The target is a putative bacterial pterin-4-alpha-carbinolamine dehydratase: MPRLDEQRIAELLAGLEGWQRQGDAIVKEFRCGDFSGSVRFVARVAEVADQLNHHPDVEISWDRVRLSLTTHSQGGLTERDFELARRIDELAAE

The starting design is an 83-residue minibinder: SKEEFNRNVYKLGLILYLYPKLKVRFIFTKDIWLDMFFDDNGIAHMDLHGTKGADKEIYDRYYKQVKSILKKHLEIVAKIEAQ

Here is the predicted structure of the unmutated complex.
């Protein structure tokens, strides 16, 4: 999957809610209620990431989870990052 | 709260054995965090980091907790692999 140009990134990012560009990644913070909630959320994210064979960088600060998505092999953002972002938003809304 | 903390960090470690491609950073404080991942050789890591601003007594307490948790994980993995 090829690295996206800036125009395409802007278009895909405009279709998302709460994801922000940070360098070669997109990031979003999720509030999970408490530490146990964060752990449960990360487990659900991990399952989706394995299904897509595309994994986020995960940062947990107690009741908050910050996900950072990038395609390391391409040195930037690809369509896979945006597919993963959409799937994460779907499971967060459940 | 401290027992609940240990349970949840332990659970995160177990989740990583199920999903070893995931790398997780746990932020204890702005100055102390834990990285949990499997390296390219399949070896589990729980690396505790601290900035120069980290309180040494707090860092040392987390270090002991992390080493204890890692030891428990390695013991469980060894039992599973011996089966």
């Amino acid at each position: 999957m090829p690295r996206l140009d800036e125009q395409r990134i802007a278009e895909l990012l405009a279709g998302l809610e709460g994801w922000q560009r940070q360098g070669d990644a997109i990031v979003k913070e999720f509030r999970c209620g408490d530490f146990s909630g964060s752990v449960r959320f990360v487990a659900r994210v991990a399952e989706v990431a394995d299904q897509l064979n595309h994994h986020p960088d995960v940062e947990i600060s107690w009741d908050r989870v910050r996900l950072s998505l990038t395609t390391h092999s391409q040195g930037g953002l690809t369509e896979r990052d945006f597919e993963l972002a959409r799937r994460i938003d779907e499971l967060a809304a459940e | 709260s401290k027992e609940e903390f240990n349970r949840n960090v332990y659970k995160l470690g177990l989740i990583l054995y199920l999903y070893p491609k995931l790398k997780v950073r746990f932020i204890f404080t702005k100055d102390i965090w834990l990285d949990m991942f499997f390296d390219d050789n399949g070896i589990a890591h729980m690396d505790l980091h601290g900035t120069k601003g980290a309180d040494k007594e707090i860092y040392d307490r987390y270090y002991k907790q992390v080493k204890s948790i890692l030891k428990k994980h390695l013991e469980i993995v060894a039992k599973i692999e011996a089966q």

The target's site combines an exposed strand, V58 to S61, with a helix face carrying F35, S36, V39, V42, A43, A46, E47 and D50, and the loop residues N53, H55, P56 and W62. The binder pairs its first strand with the target strand through backbone hydrogen bonds, while its first helix and the following loop cover the helix face. All structures and binding effects described here come from computational prediction, not from experiment.

Design 1. What does F28I, in the binder's first strand, do to the starting design?

Result: Predicted affinity rises sharply. Both residues make a backbone hydrogen bond to target W62, and binder R25 loses contact with target E59, so the contacts do not explain the gain. Beta-branched isoleucine may simply suit the strand better. This design becomes the current lead, and F28I is carried forward.

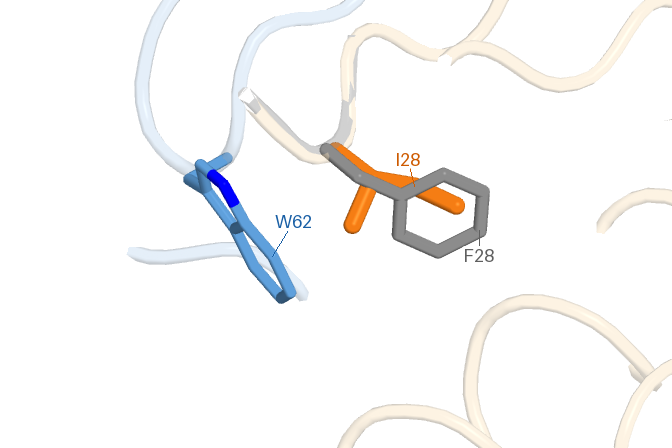
F28I beside target W62, with the old side chain gray, the new one orange and the target blue. Only one of the repeated predictions is pictured each time, with dashes for its possible hydrogen bonds; some don't hold up in repeat predictions, and the text doesn't count them.

Design 2. How does the current lead respond to I15A in its first helix?

Result: Predicted affinity falls steeply. I15 rests against target A43, whereas alanine keeps no stable contact, and binder Y19 also loses target D50. Lost hydrophobic cover may contribute, at least in this sequence background.

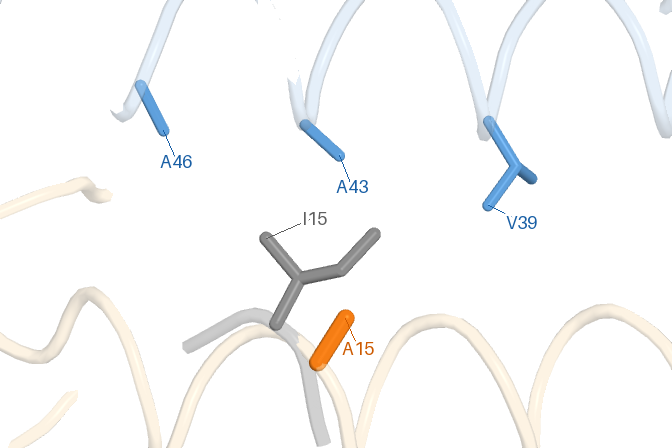
I15A with target V39, A43 and A46.

Design 3. What follows from N8A in the first helix together with K21R in the loop?

Result: The pair is predicted to diminish binding. A8 gives up the hydrogen bond to target S36 and contact with V39, touching F35 and W62 instead. R21 retains target N53 and H55 and adds a salt bridge to D50. That new charge pair does not ensure a better design, though neither edit can be blamed alone.

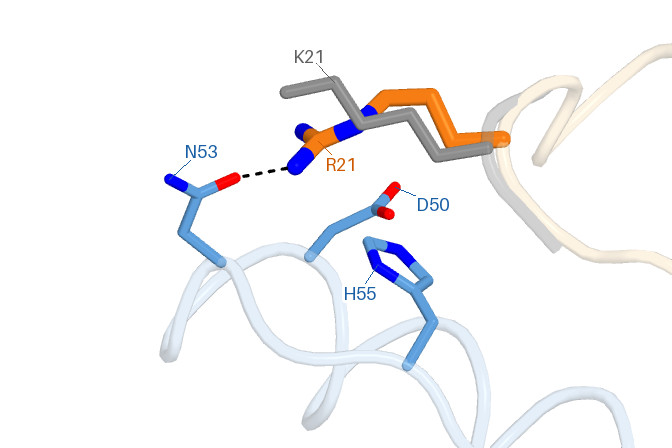
K21R with target D50, N53 and H55.

Design 4. What happens with K23L in the loop and F26W in the strand?

Result: Predicted affinity falls. F26 lies against target F35, I60 and W62, and the bulkier tryptophan loses I60. Position 23 only grazes the target with either side chain. This comparison alone cannot divide the cost between the edits.

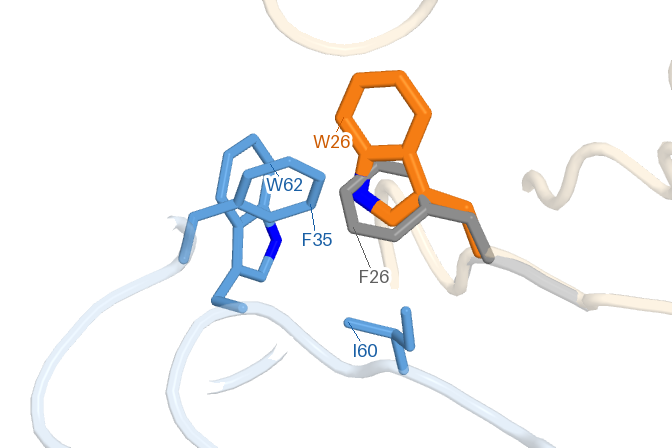
F26W with target F35, I60 and W62.

Design 5. How does the strand edit V24W fare?

Result: It is predicted to diminish binding greatly. Valine sits against target V58 and I60; tryptophan keeps I60 but trades V58 for V42. The large ring probably fits poorly where the target's strand and helix meet.

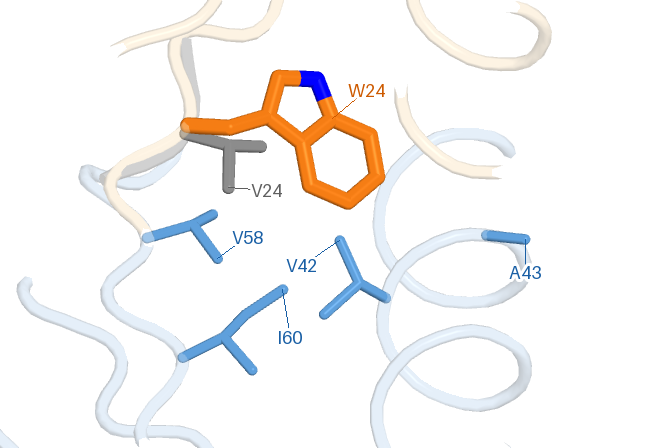
V24W with target V42, A43, V58 and I60.

Design 6. What if two phenylalanines become aliphatic, through F5I in the first helix and F26L in the strand?

Result: Predicted affinity falls. I5 still touches target W62, but L26 loses it while keeping F35 and I60. Binder N8 also loses its hydrogen bond to target S36. Poorer packing around W62 is possible, but either edit could be responsible.

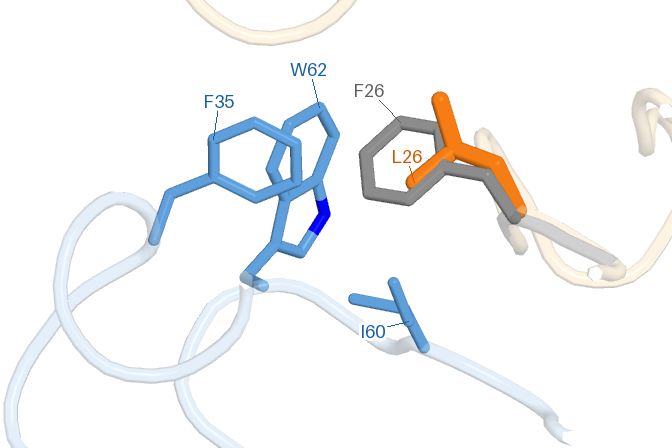
F26L with target F35, I60 and W62.

Design 7. What does K23L do by itself?

Result: This edit is predicted to diminish binding. L23 makes a backbone hydrogen bond to target V58, which lysine only brushes. However, the binder's helix contacts rearrange: N8 loses target S36 and V39 to binder K11, and V9 leaves target F35. The same shifts appear in design 4, so K23L may account for that loss without F26W.

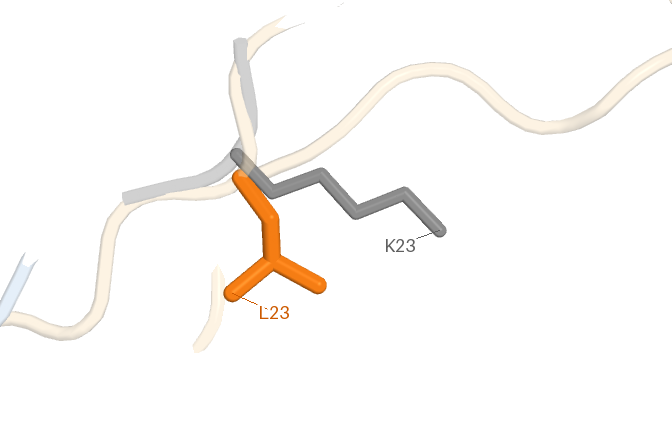
K23L, with no target residue near enough to draw.

Design 8. What comes of combining V24W and I28V in the strand?

Result: Predicted affinity falls a long way. W24 touches target V58 and I60 this time, and V28 preserves the backbone bond to W62, but the binder's helix loses contacts with target F35, V39 and A43. Given design 5, bulk at position 24 is the likely cause.

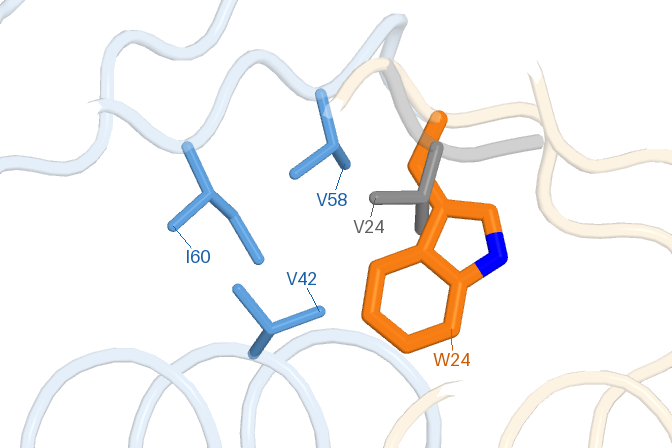
V24W with target V42, V58 and I60.

Design 9. What is the effect of Y19L in the loop?

Result: There is a large fall in predicted affinity. Tyrosine spans target A46, E47 and D50, while leucine merely skims V42. A long aromatic side chain with a polar tip seems well matched to this partly acidic stretch of helix.

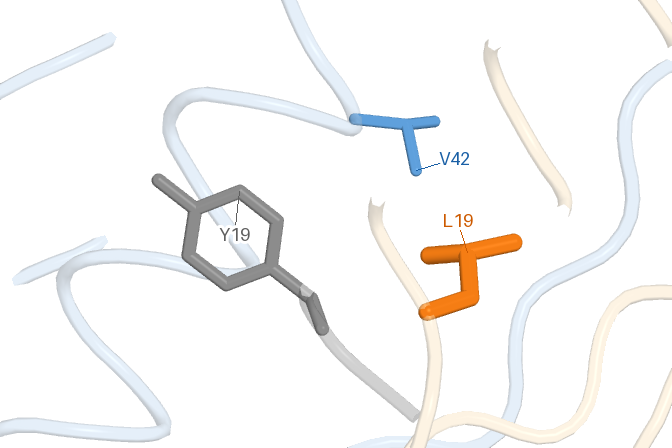
Y19L near target V42, with the old binder laid onto the new pose.

Design 10. How do the strand edits R25D and I27Q compare with the current lead?

Result: Predicted affinity is about unchanged, and the edits are not kept. D25 retains backbone bonds to target V58 and I60. Q27 retains its bond to I60 but loses packing against E59 and S61. Tolerance of even a charge reversal suggests that these positions work mainly through the backbone.

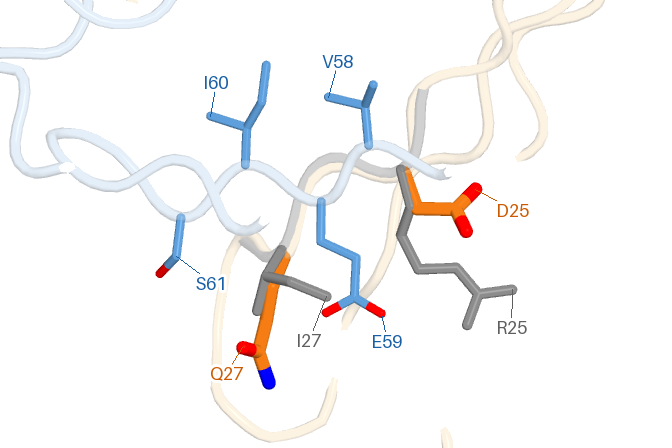
R25D and I27Q with target V58, E59, I60 and S61.

Design 11. What about N8I in the first helix with V24R in the strand?

Result: Together they are predicted to diminish binding severely. The binder can no longer be placed reliably, so its new contacts are unknown. Isoleucine cannot form asparagine's side-chain hydrogen bonds, and arginine would bring charge against hydrophobic target V58 and I60. Either could contribute.

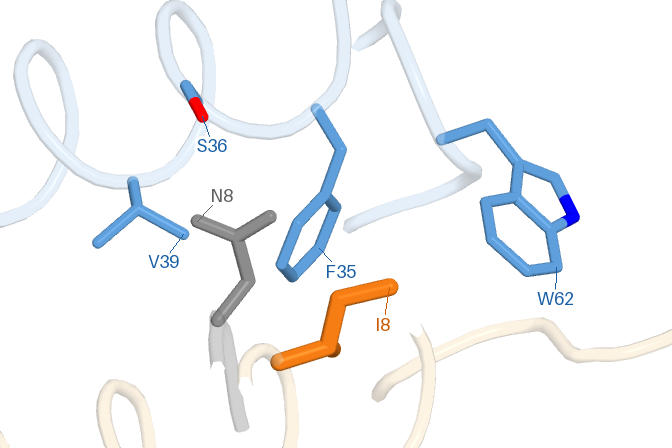
N8I with target F35, S36, V39 and W62.

Design 12. Where does V9M, in the first helix, leave the design?

Result: Predicted affinity holds roughly level, so the current lead stands. Methionine meets target F35 as valine does, and binder F5 gains contact with that ring. There appears to be room for either hydrophobic side chain.

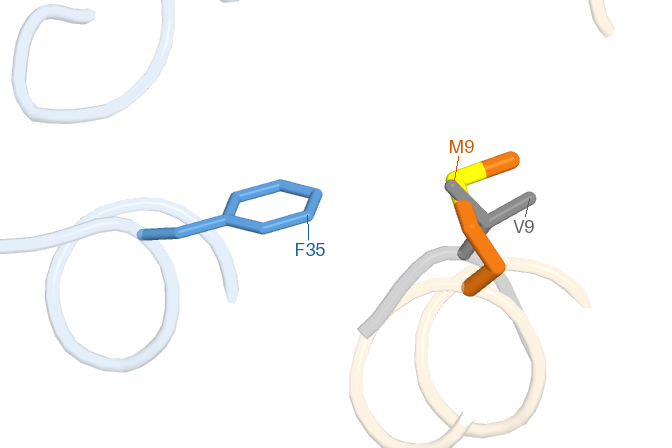
V9M beside target F35.

Design 13. What does L22P do in the loop before the strand?

Result: Predicted affinity falls sharply. Leucine nestles among target A46, H55, P56 and V58. Proline keeps only H55 and P56, and the binder shifts on the target. Its short reach and constrained backbone probably both disturb the fit.

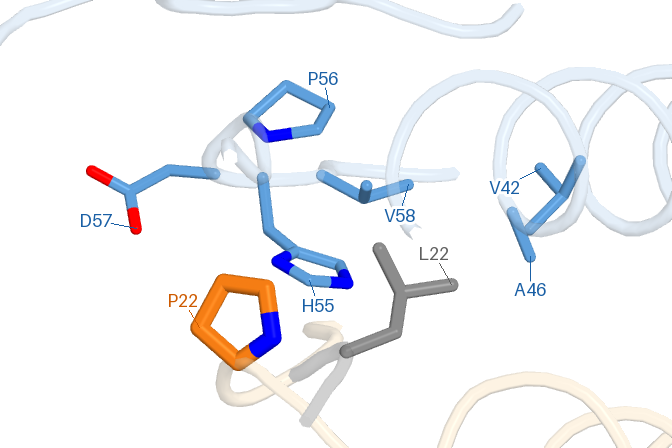
L22P with target V42, A46, H55, P56, D57 and V58.

Design 14. How does R25K in the strand fare alongside Y62L in the binder's second helix?

Result: The combination is predicted to diminish binding. K25 keeps the backbone bonds and adds contact with target E59, while binder L62 loses tyrosine's glancing contact with target W62. The first helix's contacts rearrange as in design 7, but which edit causes this is unresolved.

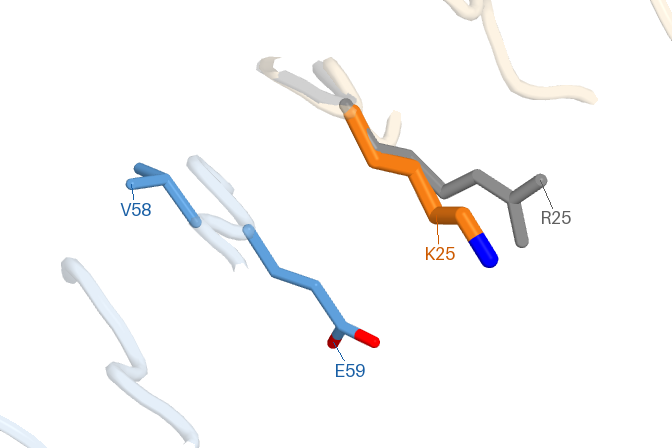
R25K with target V58 and E59.

Design 15. What happens when the loop takes K21T and the strand takes R25F?

Result: Predicted affinity falls. T21 hydrogen-bonds to target H55 instead of N53, and binder L22 loses H55. F25 maintains the strand pairing and touches target E59. Threonine may be too short to reach N53, although its effect is not isolated.

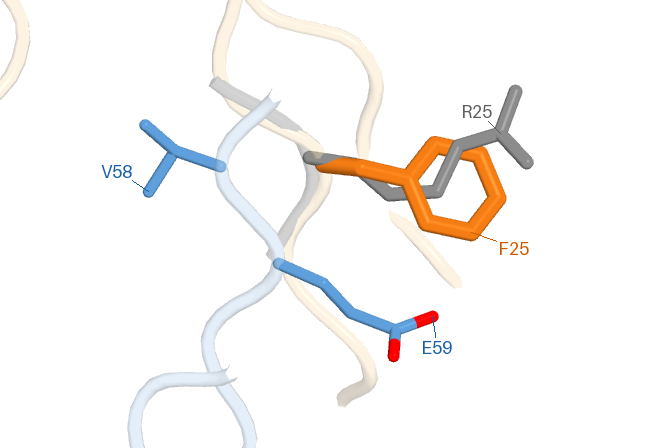
R25F with target V58 and E59.

Design 16. What follows when Y19L is paired with the strand edit F26D?

Result: Predicted affinity falls heavily, and no dependable bound arrangement emerges. Y19L is already costly alone. Placing aspartate where phenylalanine meets hydrophobic target F35, I60 and W62 plausibly adds to the damage.

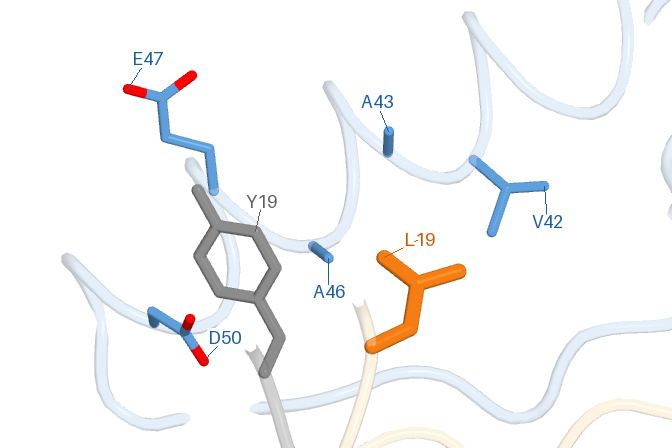
Y19L with target V42, A43, A46, E47 and D50.

Design 17. What do Y10L in the first helix and F26V in the strand do together?

Result: They are predicted to boost binding. Position 10 has no lasting target contact before or after. V26 keeps only target F35, but binder R25, I27 and I28 gain packing against target E59, I60 and W62, respectively. A small beta-branched residue may let the strands settle together, though Y10L could also contribute. Both edits are carried forward in the new current lead.

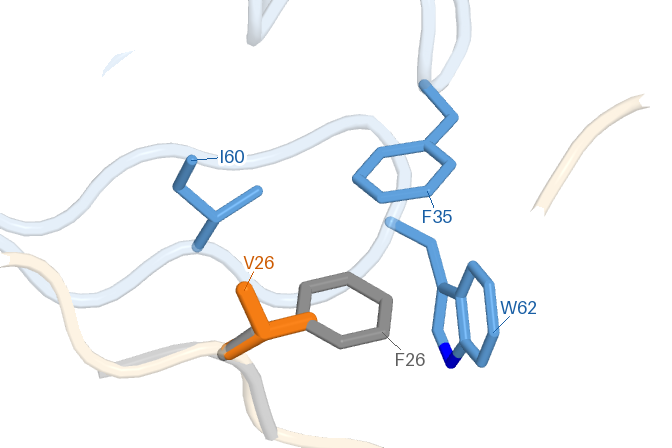
F26V with target F35, I60 and W62.

Design 18. How does the current lead respond to I15S in its first helix?

Result: Predicted affinity stays about the same, and I15 is retained. Serine only grazes target A43, where isoleucine packs. Lost bulk therefore cannot by itself explain design 2. The changed background or serine's hydroxyl may matter, but the contacts do not settle it.

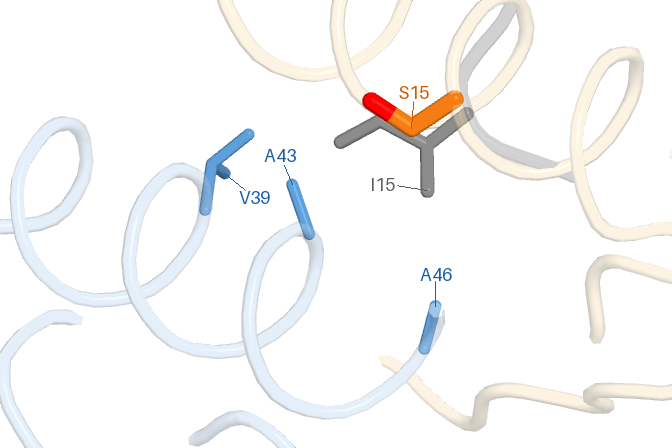
I15S with target V39, A43 and A46.

The best overall is design 17, with Y10L, F26V and F28I, a confidently modelled interface and predicted affinity far above the start: SKEEFNRNVLKLGLILYLYPKLKVRVIITKDIWLDMFFDDNGIAHMDLHGTKGADKEIYDRYYKQVKSILKKHLEIVAKIEAQ

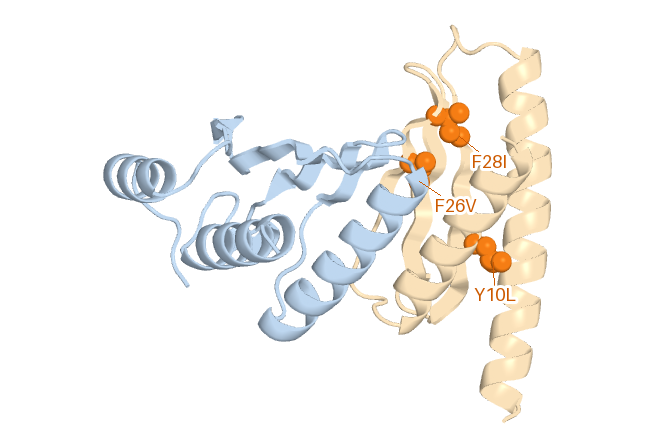
The final complex, with the target pale blue, the binder pale orange and the side chains changed by Y10L, F26V and F28I as orange spheres.

The predictions favor a binder strand that pairs with target V58 to W62 through the backbone of positions 25, 27 and 28. They prefer compact valine at 24, isoleucine over phenylalanine at 28, and valine at 26 when accompanied by leucine at 10. In the binder's loop, they favor tyrosine at 19 across target A46, E47 and D50, leucine at 22 and lysine over leucine at 23. A long polar residue at 21 that reaches target N53 may also help. On the binder's helix, F5, N8, V9 and L12 cover target F35, V39 and their neighbors; position 9 accepts methionine, while 15 gives mixed results.

The clearest things to avoid for predicted binding are bulk at 24, proline at 22 and leucine at 19. Charge at 24 or 26 also looks unfavorable, although that evidence comes only from paired edits.